# Editing a minibinder against phosphoenolpyruvate guanylyltransferase

The target was phosphoenolpyruvate guanylyltransferase from Pseudonocardiaceae.

Target sequence: MHQDSAESTVDLVVPVKSLDEGKSRLYRSLGHDDLDRHRALVLAIVTDTIDAALRAARVRRAVVVTPDPEVLATVAALGAIGLRDTQEGDLNASLSFGHFFLRGADAHANVGVLLADLPALRPDELDACVDAARGRRAMCTDRHGTGTALLLTGAGQQLQPRFGAGSASAHRATGAVPLDGSWPRLRCDVDTAADLLEATALGLGARTHALVSAWDGRPAQPMAVTGSSPGLR

Starting binder sequence: VKKEDFKKALEPLKKKDPKAYKKILKKVEEAFKTRKNFLLELLQIKAELMLYYPKFGLDYDSLDKLDESIKKLQ

Predicted starting complex, target first:
Amino acid sequence: MHQDSAESTVDLVVPVKSLDEGKSRLYRSLGHDDLDRHRALVLAIVTDTIDAALRAARVRRAVVVTPDPEVLATVAALGAIGLRDTQEGDLNASLSFGHFFLRGADAHANVGVLLADLPALRPDELDACVDAARGRRAMCTDRHGTGTALLLTGAGQQLQPRFGAGSASAHRATGAVPLDGSWPRLRCDVDTAADLLEATALGLGARTHALVSAWDGRPAQPMAVTGSSPGLR
Amino acid sequence: VKKEDFKKALEPLKKKDPKAYKKILKKVEEAFKTRKNFLLELLQIKAELMLYYPKFGLDYDSLDKLDESIKKLQ
């Protein structure tokens, strides 16, 4: 029974903040004063992450916990389950809510937490990571080794989410084994412009790629330095 | 599954957190009135209740009975 191929799948909880409040560091580091572009970019990053996760063979289903009605509608269209988040910014309470929902639907589900800031995520890396866990409580850290991109638990295990600053160490203290696979795309969370550049080099998902490509033709910096003489022509 | 199963599980919140009690009760009543996405709504309501039980140190008997009742819909 425990070697049945059906038992190798995971149900994911994916927390997403309101688009208005998410990724403020990314917004500031890009140097644009355009909130509509920011919202579109954050939505594209979230959507590409969830789309890749849903296409992974090891992912049976994903619930997206979010207060944002546009995100709820978008993820439902992708085939994820949207759960309206009423936990008022308490990330670990939001994750517990999603976990309780999944375990209510299937008490024996393997449950994982995936962050929605991985615009270069590929299904094959996610599958490899889930397989490497072998049903243990495990985690995939971010590329700095300090955060948690993916937390995995097996059937009957408590989620024990400790997301926040230093979450890799906190999750290790709960018995989550850090997994050693390369998985550069799974580890590439995007929080700043430099992160987005790194994710671009790894290969962005289609929605994020389209926005970044459309915007690369515009100057990121003020023109004042080069425009000391407007009659340069 | 019966509306009373939810009301029993919700009752300890009436004094502990009256605002949460009223909010969740309204969700219960709407779910049973409309029966729209019924199982999904019931699972969400139970998941929300489970956040409060450890917060207030509540006895799980009513919540466990509610869980058993919901599983019969699956």
């Amino acid at each position: 029974m425990h070697q049945d191929s059906a038992e190798s799948t995971v149900d994911l909880v994916v927390p997403v903040k309101s688009l208005d409040e998410g990724k403020s560091r990314l917004y500031r580091s890009l140097g644009h004063d355009d909130l509509d572009r920011h919202r579109a970019l954050v939505l594209a990053i979230v959507t590409d992450t969830i789309d890749a996760a849903l296409r992974a063979a090891r992912v049976r289903r994903a619930v997206v916990v979010t207060p944002d009605p546009e995100v709820l509608a978008t993820v439902a269209a992708l085939g994820a389950i949207g759960l309206r988040d009423t936990q008022e910014g308490d990330l670990n309470a939001s994750l517990s809510f999603g976990h309780f929902f999944l375990r209510g639907a299937d008490a024996h589900a393997n449950v994982g937490v995936l962050l929605a800031d991985l615009p270069a995520l590929r299904p094959d890396e996610l599958d490899a990571c889930v397989d490497a866990a072998r049903g243990r409580r495990a985690m995939c850290t971010d590329r700095h080794g300090t955060g948690t991109a993916l937390l995995l638990t097996g059937a009957g295990q408590q989620l024990q989410p400790r997301f926040g600053a230093g979450s890799a160490s906190a999750h290790r203290a709960t018995g989550a084994v850090p997994l050693d696979g390369s998985w550069p795309r799974l580890r590439c969370d995007v929080d700043t412009a430099a992160d987005l550049l790194e994710a671009t080099a790894l290969g962005l998902g289609a929605r994020t790629h389209a926005l970044v490509s459309a915007w690369d033709g515009r100057p990121a910096q003020p023109m004042a330095v080069t425009g000391s003489s407007p009659g340069l022509r | 599954v019966k509306k009373e199963d939810f009301k029993k599980a919700l009752e300890p919140l009436k004094k502990k957190d009256p605002k949460a009690y009223k909010k969740i009760l309204k969700k219960v009543e709407e779910a049973f009135k409309t029966r729209k996405n019924f199982l999904l709504e019931l699972l969400q309501i139970k998941a929300e209740l489970m956040l409060y039980y450890p917060k207030f140190g509540l006895d799980y008997d009513s919540l466990d009975k509610l869980d058993e009742s919901i599983k019969k819909l699956q």

All structures and all effects of edits were predicted by computation, not measured.

## Round 1: Q44K

The binder bearing Q44K was predicted to engage the target about as tightly as the starting design, which remained the reference. Gln44, in the binder's third helix, lay against the target's Leu83 and Phe101, and lysine did the same. Both side chains have a hydrocarbon stem, which probably mattered more than the polar tip.

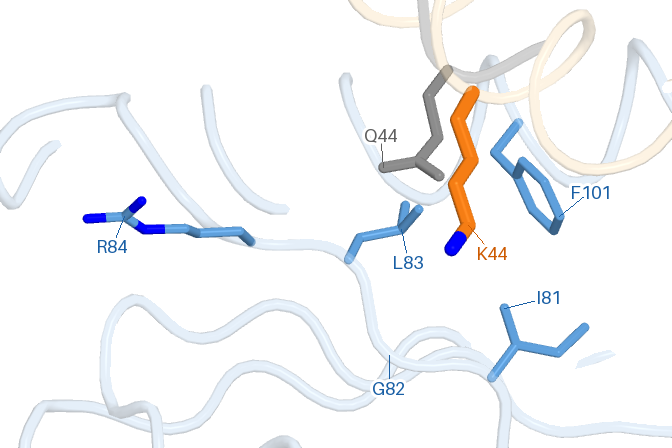
Q44K near target Leu83 and Phe101, with the old side chain gray, the new one orange and target residues blue. These views use one predicted model apiece and draw its polar contacts as dashes; the discussion ignores those that don't recur across predictions.

## Round 2: A47D

A47D was a probable impairment of predicted binding, and a large one. Ala47, in the third helix, had nestled against the target's Phe97, Phe100 and Phe101, whereas the aspartate variant could not be placed reliably. Burying a larger, charged group among aromatic rings was presumably costly, and alanine stayed.

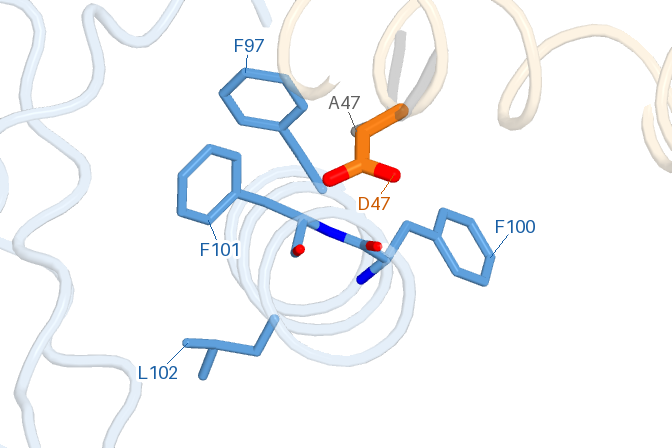
A47D, overlaid on the earlier design's pose, with target Phe97, Phe100 and Phe101.

## Round 3: L40W

L40W in the binder was expected to leave affinity essentially intact. Leu40, in the third helix, touched the target's Phe101; tryptophan kept that contact and also reached target Ala105. The extra hydrophobic surface brought no evident benefit, so the edit was dropped.

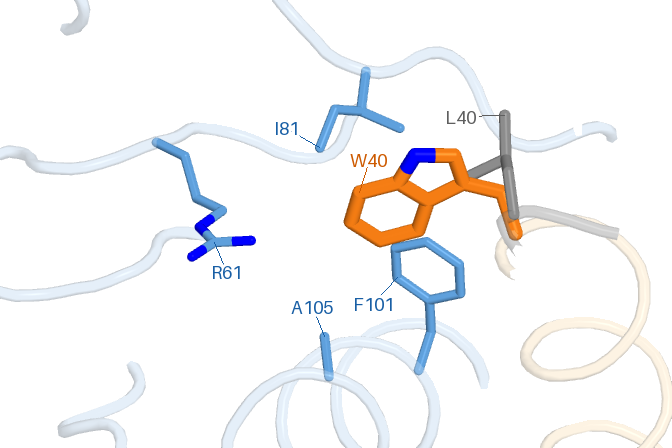
L40W with target Arg61, Ile81, Phe101 and Ala105.

## Round 4: K46R

Swapping in K46R gave a stronger predicted binder, which became the reference. Lys46, in the third helix, had only grazed the target's Gly104, while arginine rested against it. Glycine leaves the neighboring backbone accessible, which may have suited arginine's broad, flat guanidinium group.

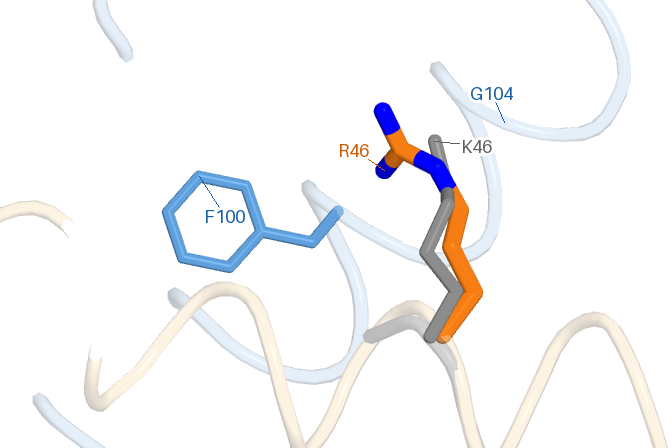
K46R with target Phe100 and Gly104.

## Round 5: P54Q

Once P54Q was made, the modelled binder gripped the target more tightly than the reference, and the edit was carried forward. Pro54, in the third helix, had made no lasting contact, but glutamine reached the target's Phe100. The gain may have come from that contact, from removing a proline that constrained the helix, or from both.

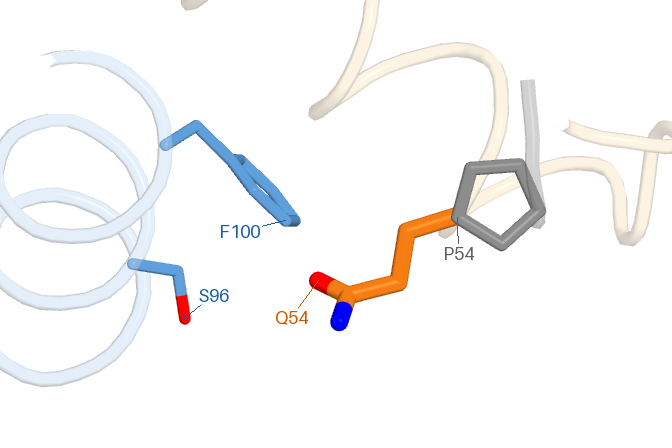
P54Q with target Ser96 and Phe100.

## Round 6: Q44I, Y52E and Y60F

The variant combining Q44I, Y52E and Y60F was predicted to bind about as well as the reference. In the binder's third helix, Ile44 retained glutamine's contacts with target Leu83 and Phe101, and position 52 had no consistent contact as either tyrosine or glutamate. In the fourth helix, Phe60 settled against target Phe100, which Tyr60 had only brushed. The binder's unedited Glu48 also met target Phe97. These added contacts yielded no net gain, and the set was not kept.

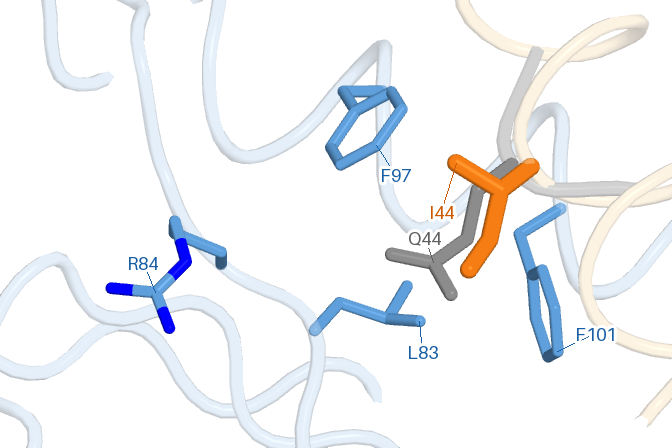
Q44I with target Leu83, Phe97 and Phe101.

## Round 7: E68A

With E68A, the binder was computed to engage the target about as tightly as the reference. Neither glutamate nor alanine at this fourth-helix position made sustained contact with the target, which probably explained why the lost charge mattered little. Glu68 was retained.

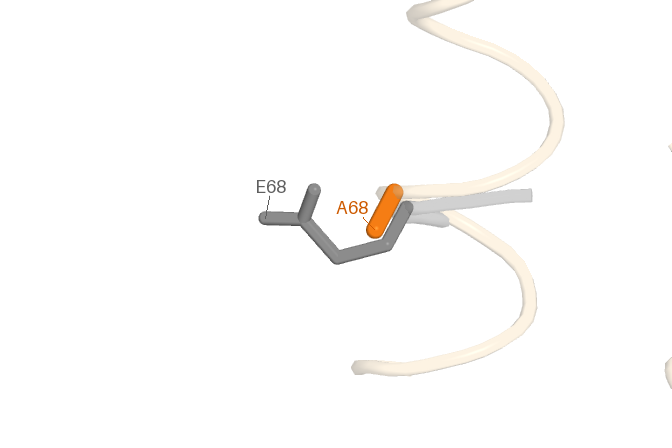
E68A, with no target residue near enough to be drawn.

## Round 8: L40Q

For predicted binding, L40Q was a probable wash and was set aside. Glutamine lay against the target's Phe101 as the binder's Leu40 had. Together with the tryptophan variant, this suggested a permissive position, where neither added bulk nor a polar amide made much difference.

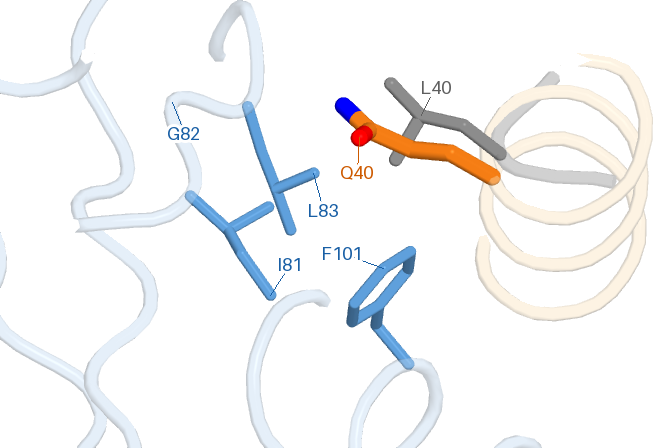
L40Q with target Ile81, Leu83 and Phe101.

## Round 9: E41Q, L51V and Y60F

Together, E41Q, L51V and Y60F were expected to raise affinity, and all entered the reference. Binder position 41, in the third helix, had no persistent contact before or after losing its charge. Further along, the smaller Val51 preserved leucine's contacts with target Ser96, Phe97 and Phe100. The binder's Phe60 again pressed on target Phe100 more fully than tyrosine had, and its Gln54 gained a hydrogen bond to target Ser96.

A shorter side chain at position 51 may have made room for that bond. However, no edit was tested alone, and Y60F had also appeared in a neutral combination, so the credit belonged to the set.

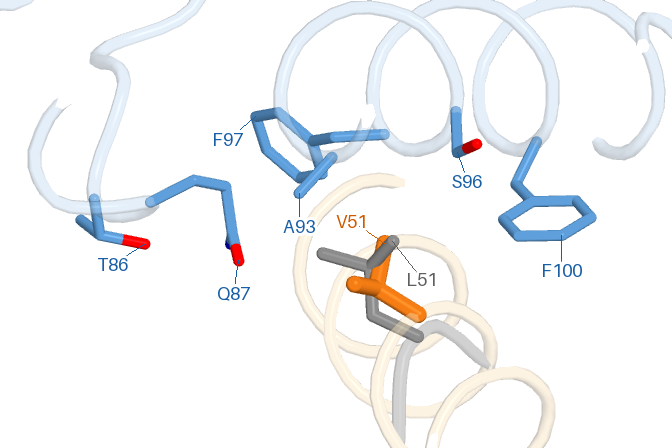
L51V with target Ser96, Phe97 and Phe100.

## Round 10: Q74M

Swapping in Q74M left an about equally good binder in the prediction, and glutamine stayed. Gln74, in the loop ending the binder, had formed a hydrogen bond to the backbone of target Gly104. Methionine gave this up and leaned on target Ala105 instead. Either the nonpolar contact offset the lost bond, or the terminus contributed little.

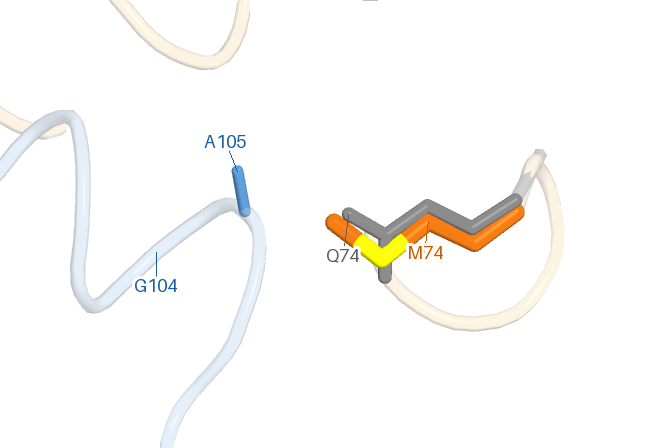
Q74M with target Gly104 and Ala105.

## Round 11: A47E

Once A47E was made, the binder was predicted to grip the target far more loosely than the reference, and the edit was rejected. No dependable arrangement emerged to replace the fit of binder Ala47 against target Phe97, Phe100 and Phe101. Glutamate reaches further than aspartate, but probably posed the same problem of bulk and charge in a tight, nonpolar space.

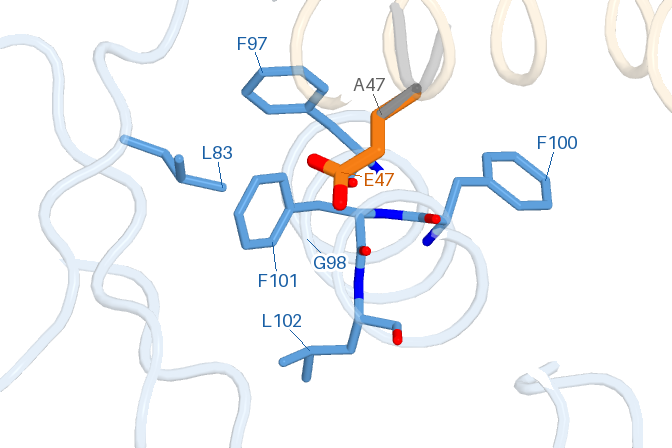
A47E, overlaid on the earlier design's pose, with target Phe97, Gly98, Phe100 and Phe101.

## Round 12: M50V

The M50V variant was expected to bind less tightly than the reference and was discarded. Both side chains at this third-helix position touched target Phe100, and binder Arg46 even regained contact with target Gly104, so the contacts alone did not explain the loss. Long, flexible methionine may have covered the aromatic ring better than short, branched valine, which also suits helices less well.

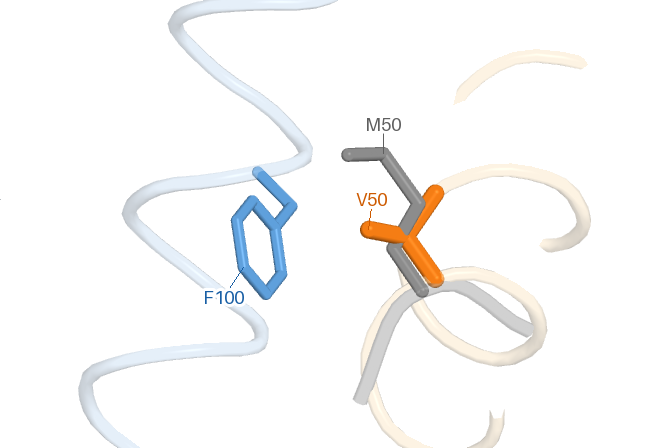
M50V with target Phe100.

## Round 13: A47V

The binder bearing A47V was predicted to engage the target far less tightly than the reference, so Ala47 remained. Alanine had fitted against target Phe97, Phe100 and Phe101, but with valine the binder's placement became uncertain. Because valine is nonpolar, charge could not account for every loss at this position. All the replacements were larger than alanine, making crowding the simplest shared explanation.

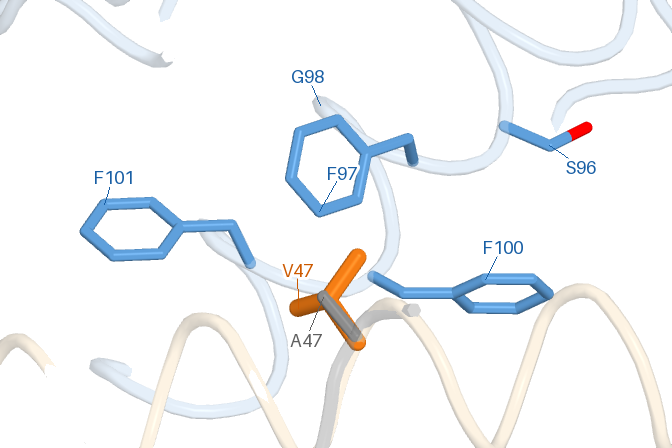
A47V, overlaid on the earlier design's pose, with target Phe97, Phe100 and Phe101.

## Round 14: V51Y

V51Y amounted to a probable severe impairment of modelled binding and was not adopted. The binder's Val51 had touched target Ser96, Phe97 and Phe100. Tyrosine kept only Phe100 among these and extended to target Gln87 and Ala93, while binder Gln54 lost its hydrogen bond to target Ser96. The large ring apparently could not fit where leucine and valine had, and its new contacts did not compensate.

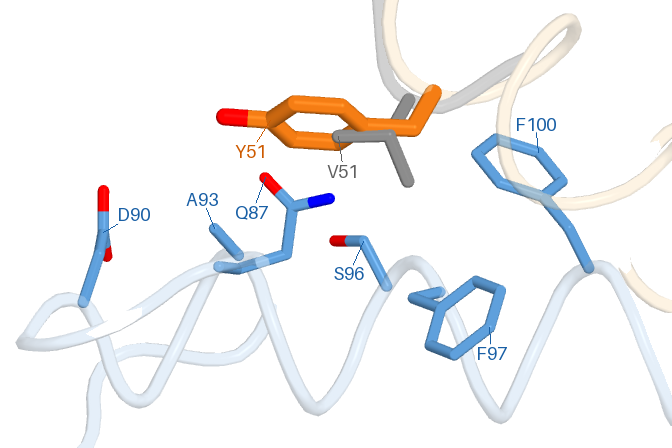
V51Y with target Gln87, Ala93, Ser96, Phe97 and Phe100.

## Round 15: L43F

L43F in the binder was expected to lower affinity, and leucine was kept. Either residue at this third-helix position contacted target Phe101, Gly104 and Ala105. With phenylalanine, however, binder Arg46 lost the hydrogen bond it made in the reference to the backbone of target Phe100. The bulkier ring may have shifted the helix enough to disturb its neighbor.

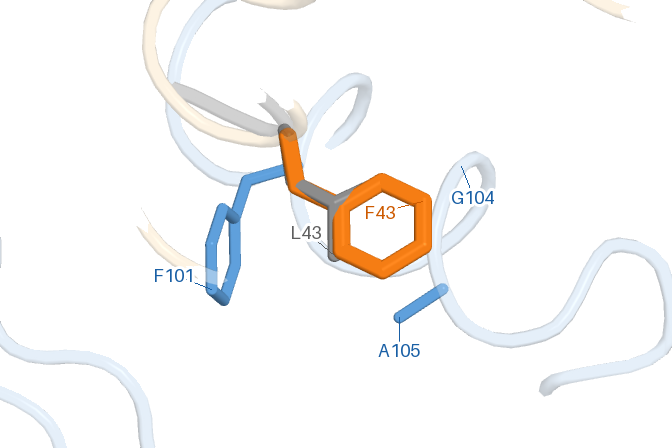
L43F with target Phe101, Gly104 and Ala105.

## The final design

The best design was the reference from round 9, carrying E41Q, K46R, L51V, P54Q and Y60F. It was predicted to bind far better than the starting design, and its interface was modelled with confidence.

Final binder sequence: VKKEDFKKALEPLKKKDPKAYKKILKKVEEAFKTRKNFLLQLLQIRAELMVYYQKFGLDFDSLDKLDESIKKLQ

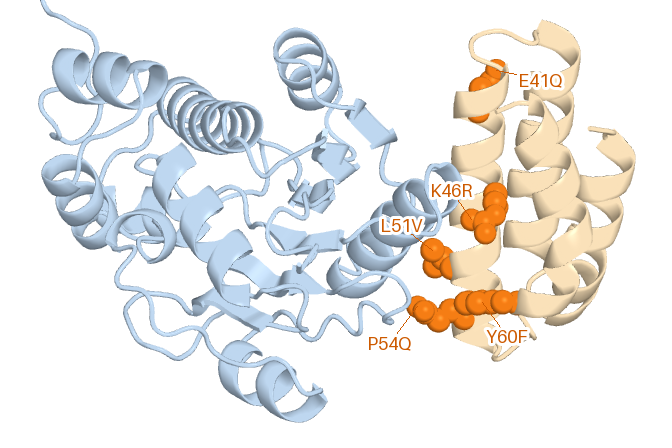
The final complex, with the target pale blue, the binder pale orange and side chains that differ from the start as orange spheres.

## What this target wants from a binder

The predictions favored a helix fitted closely against the target's Phe97, Phe100 and Phe101. On the binder, this meant a very small alanine at 47, surrounded by aliphatic side chains: leucine at 43, flexible methionine at 50 and compact valine at 51.

Around that core, they favored long polar side chains, with binder Arg46 hydrogen bonding to the backbone of target Phe100 and binder Gln54 to target Ser96. The binder's Phe60 added aromatic contact with target Phe100, although it and Val51 were supported only as part of a combination. Binder positions 40, 44, 68 and 74 tolerated the replacements tried.

The predictions argued against enlarging position 47, whether with a charged or a nonpolar residue, against aromatic bulk at 43 or 51, and against shortening 50 to valine.